# Replacements in a minibinder against a Mycoplasmopsis thioredoxin domain-containing protein

The binder covered a surface made mostly of loops on a thioredoxin domain-containing protein from Mycoplasmopsis. A tryptophan and a phenylalanine lay in one part of this surface and a leucine and an isoleucine in another, with polar and charged side chains around them. All structures and outcomes here were computed, and none was measured.

Target sequence: MKEVIWKEIEPIIYNEHNKDTIYFLEFISKWNQEWKVMNKIIQKVEEYFKNNNKVVFLQIDADESSLFNNLNSNFEVIRIPTHIIMVNKKIIFKGYDNYPKEIFIDVITNILN

Starting binder, 92 residues: SVLDELEKLLDKLEKLVKKKDLKAVKKAIKIIKKKLDKALDKVLKQIKKAKKENPEAPESPEAKKVRKLRERFTDIQKEDYDVQQEIEEEEQ

Here is the predicted structure of the unmutated complex.
């Protein structure tokens, strides 16, 4: 999963040129290792979509982002990890803790259809 | 109050981290996380309702207190992470 800096990737995600790109955003931290279990699951989801360049997976340090614990943010990054799937500037899925890969695959596939 | 209880739990957690009592810290983090998440869910519901009625609504005193407690909890967890790194380095 590609590691990115939120301030650098945010304008790209919101760019009209990328409106059809599905972004899977994984918010993590160094001080909380609970995200590592989910990271392995998300790698399997990334592998499932490896031949589809419209599906992009990004890992973001929540503390660096200034989004962590920001109760006024629509992302609501209140736990580590936070899983966000978005397209066309709209959050489609927001989840915390553990999910099986099939949940993420279903959400992304429904957007692609 | 639940918020007063959380402050006392955070005081205790901070002491456990300084004592390097790793098992007690892990248990205390679990308990505090559960209670803070419940308090946060209540406050988030209130924030969303207030913003729907007035997008410029100021932060309530309760929302501010929950945010400050969560900031403190995060800071203590960062301190615990640093302690764990120190222990790993000493064991080499």
């Amino acid at each position: 999963m590609k590691e990115v800096i939120w301030k650098e990737i945010e304008p790209i995600i919101y760019n009209e040129h990328n409106k059809d790109t599905i972004y899977f955003l994984e918010f993590i931290s160094k001080w909380n290792q609970e995200w590592k279990v989910m990271n392995k699951i998300i790698q399997k989801v990334e592998e499932y979509f490896k031949n589809n360049n419209k599906v992009v997976f990004l890992q973001i340090d929540a503390d660096e982002s200034s989004l962590f614990n920001n109760l006024n943010s629509n992302f609501e990054v209140i736990r580590i990890p936070t899983h966000i799937i978005m397209v066309n500037k709209k959050i489609i899925f927001k989840g915390y803790d553990n999910y099986p890969k099939e949940i993420f695959i279903d959400v992304i596939t429904n957007i692609l259809n | 109050s639940v918020l007063d209880e959380l402050e006392k739990l955070l005081d205790k957690l901070e002491k456990l981290v300084k004592k390097k009592d790793l098992k007690a810290v892990k248990k205390a983090i679990k308990i505090i996380k559960k209670k803070l998440d419940k308090a946060l869910d209540k406050v988030l519901k209130q924030i969303k309702k207030a913003k729907k009625e007035n997008p410029e609504a100021p932060e309530s005193p309760e929302a501010k207190k929950v945010r400050k407690l969560r900031e403190r909890f995060t800071d203590i967890q960062k301190e615990d992470y640093d302690v764990q790194q120190e222990i790993e380095e000493e064991e080499q």

The binder presented its second and third helices to the target. Helix 2 lay against target L71 and I78, with salt bridges to E76 and R79. Helix 3 ran from target N69 across F68 to W31, K30 and D63. Each mutant was made from the best design so far, the incumbent, and compared with it.

## The leucine and isoleucine patch

The predicted effect of L40F on affinity was beneficial. In binder helix 2, F40 packed against target L71 and I78, as the leucine had, and the larger ring may have covered these nonpolar side chains more fully. That gain would have had to outweigh losses elsewhere: binder I47 left target L71, R67 lost its backbone hydrogen bond to target N69, and R70 stopped packing against N69. This mutant became the incumbent.

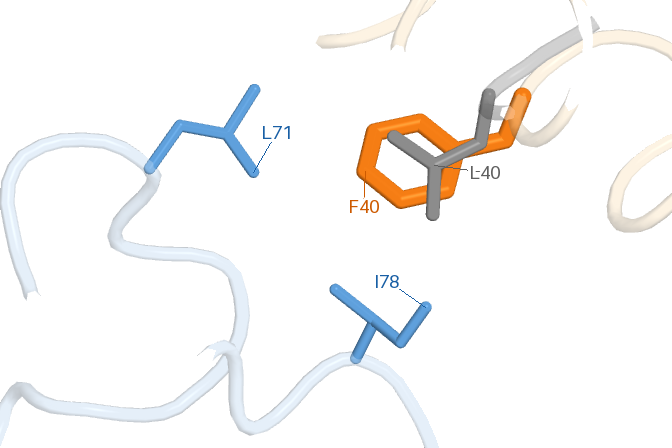
L40F beside target L71 and I78, with the old side chain in gray, the new one in orange and target residues in blue. Here and below, any dashes link polar atoms that lie close in one sampled model; the discussion ignores those that don't recur across predictions.

## Helix 3 at the aromatic patch

Under T74H, predicted binding was severely impaired. Binder T74 had rested against target W31 and F68, whereas the histidine mutant could not be placed on the target with confidence. A rigid, polar ring may have fitted poorly against these aromatic side chains. T74 stayed.

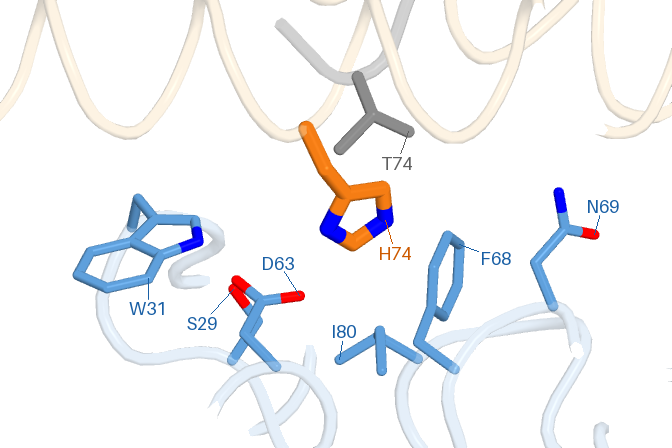
T74H with target W31, F68 and neighboring residues.

The Y81Q mutant was predicted to associate less readily than the incumbent. Binder Y81 had packed against target K30 and W31. Glutamine kept W31 and touched and hydrogen-bonded to Q33, but lost K30, while binder K33 gained a salt bridge to target D97. The new polar contacts apparently did not make up for the broad tyrosine ring, which was retained.

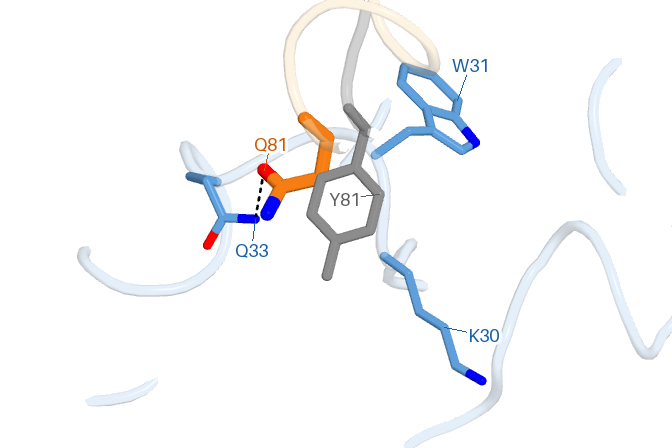
Y81Q with target K30, W31 and Q33.

With I32V and T74I, the binder ended up binding better in the model. Position 32, in helix 2, had no consistent target contact in either form. I74 kept the threonine's contacts with target W31 and F68, and binder R70 began packing against target I78. Exchanging a hydroxyl for hydrocarbon plausibly suited the aromatic patch, although the two replacements were not tested separately. Both were carried forward.

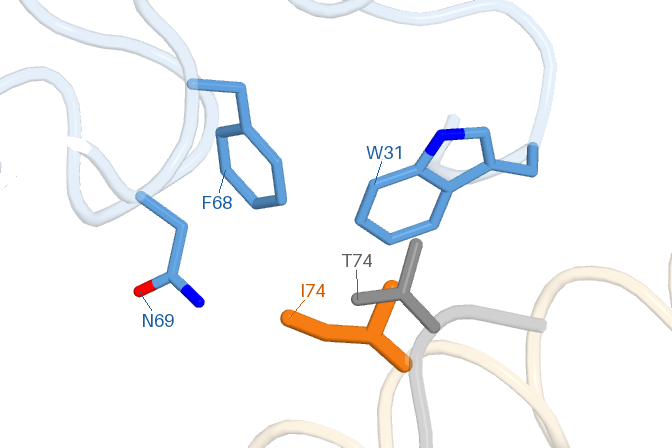
T74I with target W31, F68 and N69.

## The loop backbone and neighboring anchors

Where R70F was made, predicted affinity fell sharply. In helix 3, binder R70 had hydrogen-bonded to target N69 and the backbone of I78, and had packed against I78. Phenylalanine cannot make those side-chain hydrogen bonds, which may explain why no reliable complex emerged. The incumbent stood.

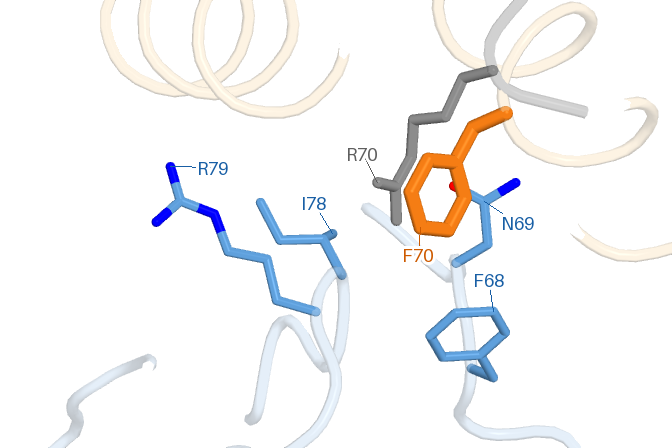
R70F with target F68, N69, I78 and R79.

Carrying R70E and K78N, the binder was expected to bind far less strongly, and its placement was uncertain. Glutamate could not donate hydrogen bonds as R70 had. Binder K78 had packed against target W31 and formed a salt bridge with D63, a pairing unavailable to a short, neutral asparagine. Either change could have been responsible, and neither was kept.

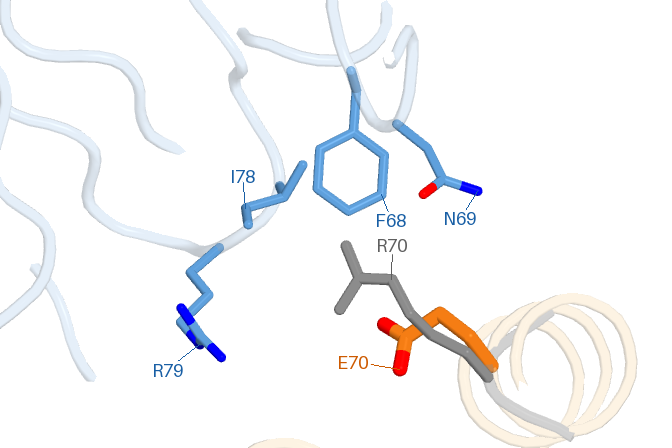
R70E, overlaid on the incumbent's pose, with target F68, N69, I78 and R79.

The computed effect of D37E with I74M was strongly detrimental, leaving no dependable binding arrangement. Binder D37 had met target R79 through packing, a salt bridge and a backbone hydrogen bond, while I74 had rested on target W31 and F68. The replacements preserved charge and hydrophobicity, respectively, so their extra reach may have mattered. Both were discarded.

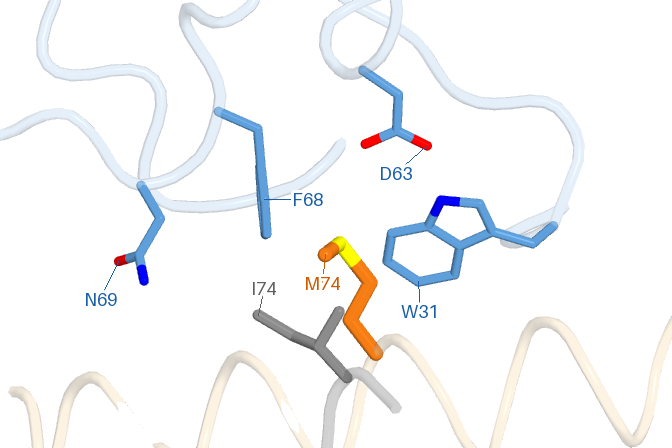
I74M with target W31, D63, F68 and N69.

Under R70L, E71Q and Y81R, modelled binding was greatly impaired, with no trustworthy structure of the complex. Leucine could not reproduce the hydrogen bonds of binder R70, and arginine put a positive charge where Y81 had packed against target K30 and W31. Binder E71 had only grazed target N69. The individual effects could not be separated, and the mutant was dropped.

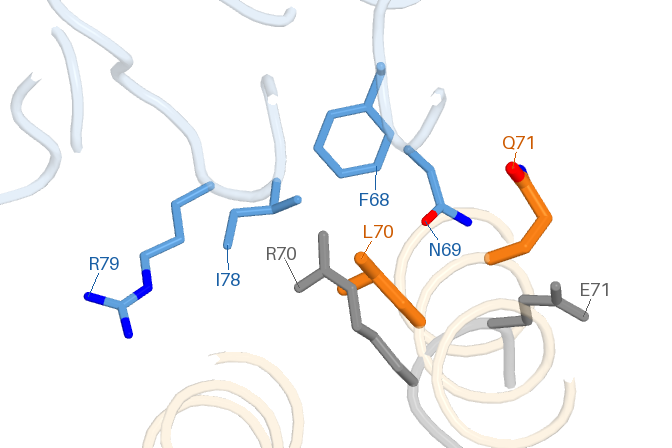
R70L and E71Q with target F68, N69, I78 and R79.

The K78L mutant was predicted to associate far less readily than the incumbent, and could not be positioned confidently. Binder K78 had offered a hydrocarbon stem to target W31 and a charged tip to D63. Leucine supplied hydrocarbon alone, suggesting that the charge, the reach or both were needed. The lysine remained.

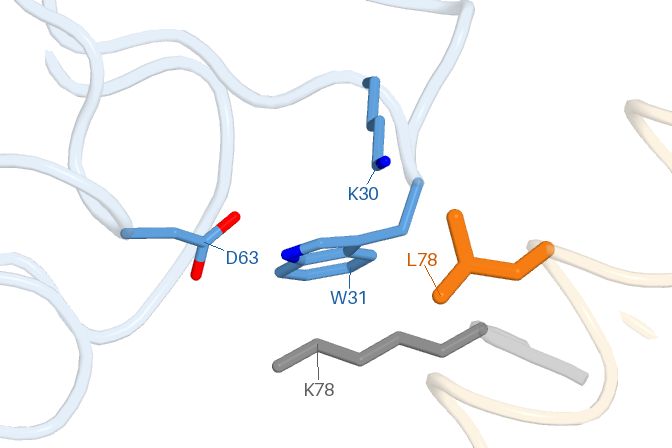
K78L with target K30, W31 and D63.

As for R70N, the binder ended up with much better predicted binding. N70 kept the hydrogen bonds to target N69 and the I78 backbone, added one to R79, and packed against N69 instead of I78. A compact amide that both donates and accepts hydrogen bonds seemed well suited to this polar site.

Helix 2 contacts shifted too. Binder K33 moved its packing from target E34 to R79, L44 met target E76, and I47 regained target L71. Salt bridges from binder D41 to target R79 and from binder K48 to target E76 disappeared. The mutant became the incumbent.

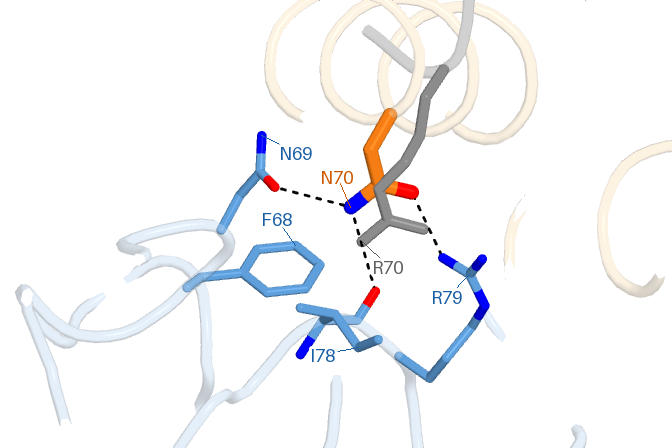
R70N with target F68, N69, I78 and R79.

## The edges of the interface

Where E59D and Y81S were made, predicted affinity dropped steeply. Binder E59, in a loop, had only brushed target L71, and aspartate made no lasting contact. S81 touched target W31 and hydrogen-bonded to its backbone but lost K30, while binder K33 gained a salt bridge to target E34. Losing the tyrosine ring was the likelier cause, given Y81Q, though it was not isolated here. Neither replacement was kept.

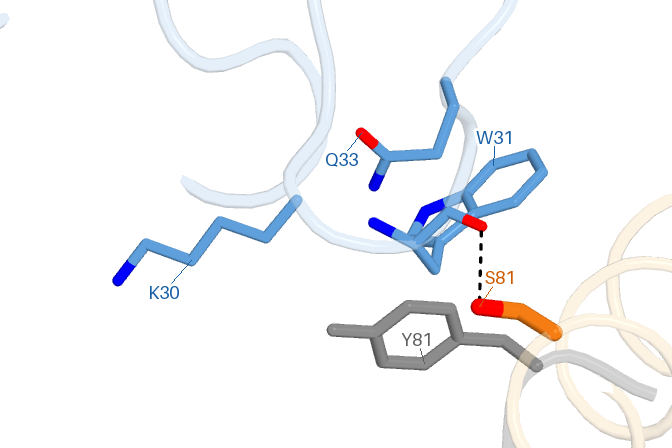
Y81S with target K30, W31 and Q33.

With Q46E, the binder was expected to bind about as strongly as before. Neither side chain at this helix 2 position engaged the target consistently. Binder K33 no longer sat close to the like charge of target R79, but this brought no evident benefit. The incumbent kept Q46.

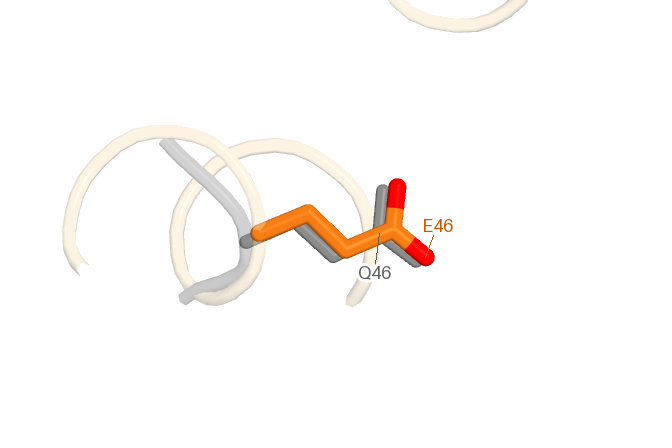
Q46E, with no target residue near enough to be drawn.

## Helix 2 and the target's arginine

The predicted effect of K33H with V43M was strongly detrimental. Binder K33 had packed against target R79 despite their like charges, and histidine kept the packing and added a hydrogen bond. Position 43 remained out of regular contact. Binder D37 gained packing against R79, but N70 lost its hydrogen bond to that arginine. This loss may have contributed, although the contacts did not clearly explain so large a decline. The mutant was set aside.

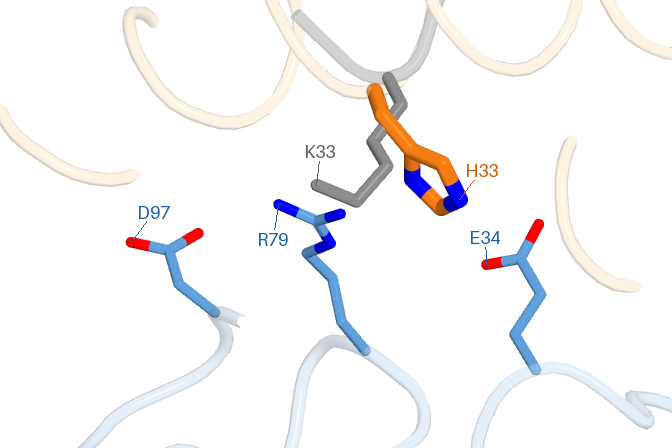
K33H with target E34, R79 and D97.

Under K33W, I47W and I74M, computed binding was heavily impaired. W33 packed against target I78 as well as R79, W47 stayed on L71, and M74 kept W31 and F68 but lost N69. Binder L44 and R67 gained packing against target L71 and N69, respectively. However, target R79 lost both its salt bridge with binder D37 and its hydrogen bond with N70. The added bulk may have disturbed these polar contacts, and none of the replacements was adopted.

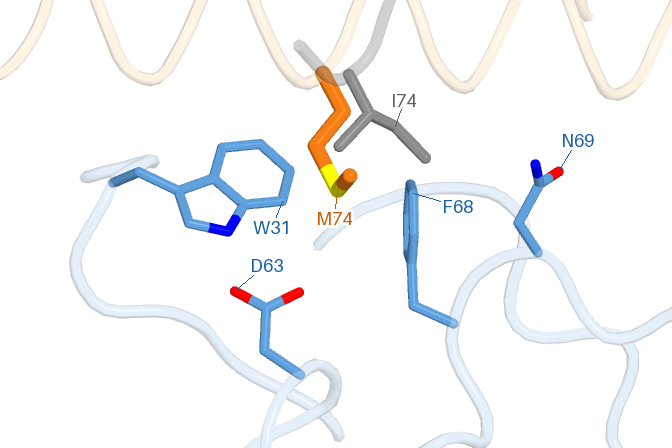
I74M with target W31, D63, F68 and N69.

The mutant combining F40I, D41N and Q84E was predicted to associate more readily than the incumbent. I40 kept target I78 but released L71, which binder L44 now contacted. N41 lightly touched target Y96, where the aspartate had lacked a regular partner, and position 84 made no consistent contact in either form.

Binder D37 gained a hydrogen bond to target Y96 and K48 recovered its salt bridge with target E76, while N70 lost its bond to the target I78 backbone. Helix 2 may have settled more favorably, but no single replacement could be credited. All were carried forward.

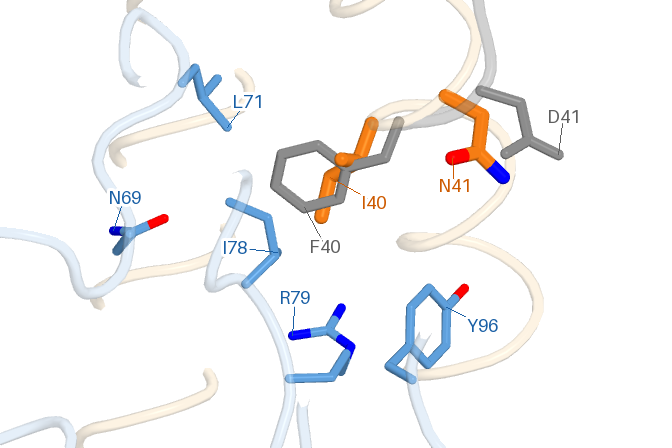
F40I and D41N with target N69, L71, I78, R79 and Y96.

## The ends of the contact surface

With K51R, Q77L and K78N, the binder ended up binding far worse in the model, with no convincing placement. Binder K51 had packed against target N72 and hydrogen-bonded to its backbone. Q77 and K78 had both rested on target W31, with K78 also pairing with D63. Losing that lysine was a plausible cause, given K78L, though the other replacements could have contributed. The incumbent was unchanged.

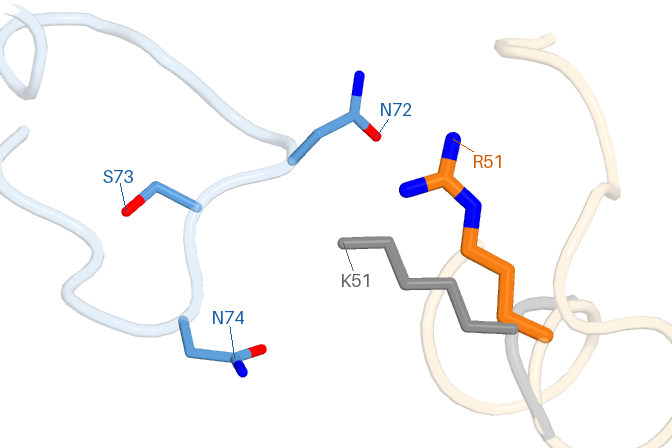
K51R, overlaid on the incumbent's pose, with target N72, S73 and N74.

Where L44K, E71K and E84Q were made, predicted affinity fell a long way. Binder L44 had packed against target L71 and E76. Lysine kept E76 and formed a salt bridge with it but lost L71, as did binder R67. Position 71 of the binder still only skimmed target N69, and position 84 remained without a partner. Binder D37 was no longer near the like charge of target D97. The electrostatic gains may not have repaid the lost packing on L71, and the mutant was not kept.

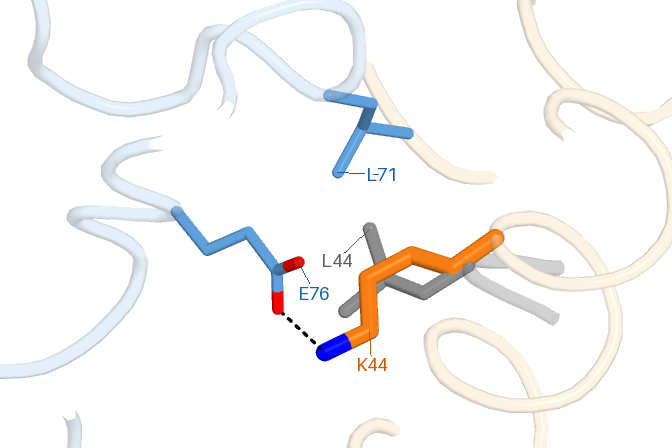
L44K with target L71 and E76.

## What this target wants from a binder

The best design was the incumbent produced by F40I, D41N and Q84E. Relative to the start it carried I32V, L40I, D41N, R70N, T74I and Q84E, and it was predicted to bind far better, with a confidently modelled interface.

Final binder: SVLDELEKLLDKLEKLVKKKDLKAVKKAIKIVKKKLDKAINKVLKQIKKAKKENPEAPESPEAKKVRKLNERFIDIQKEDYDVEQEIEEEEQ

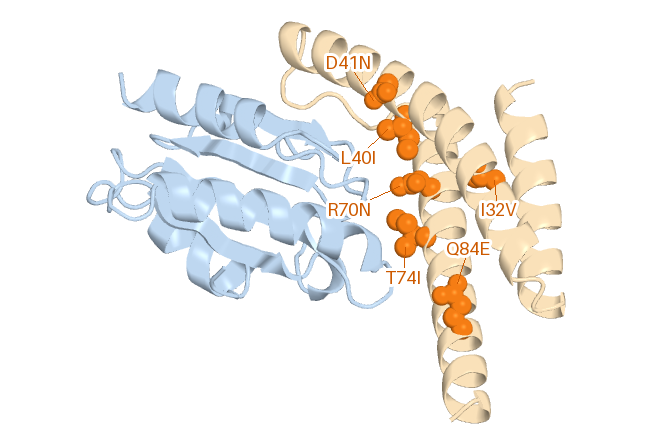
The whole final complex, with the target in pale blue, the binder in pale orange and side chains that differ from the start as orange spheres.

On helix 3, the predictions favored a hydrogen-bond donor at binder position 70, with asparagine, which reached target N69 and R79, well ahead of arginine. Around target W31 they favored compact isoleucine at 74, also covering F68, lysine at 78, pairing with D63, and tyrosine at 81, packing against K30. On helix 2, the best design placed nonpolar I40, L44 and I47 over target I78 and L71, flanked by D37 against target R79 and Y96, K48 against E76, and K51 against N72.

The predictions disfavored phenylalanine at binder position 70, histidine at 74, leucine at 78 and glutamine at 81. Methionine at 74, lysine at 44 and rings at 33 also looked worth avoiding, though they appeared only in combinations. An added hydrogen bond or salt bridge did not ensure better predicted binding when established packing or contacts with target R79 were lost.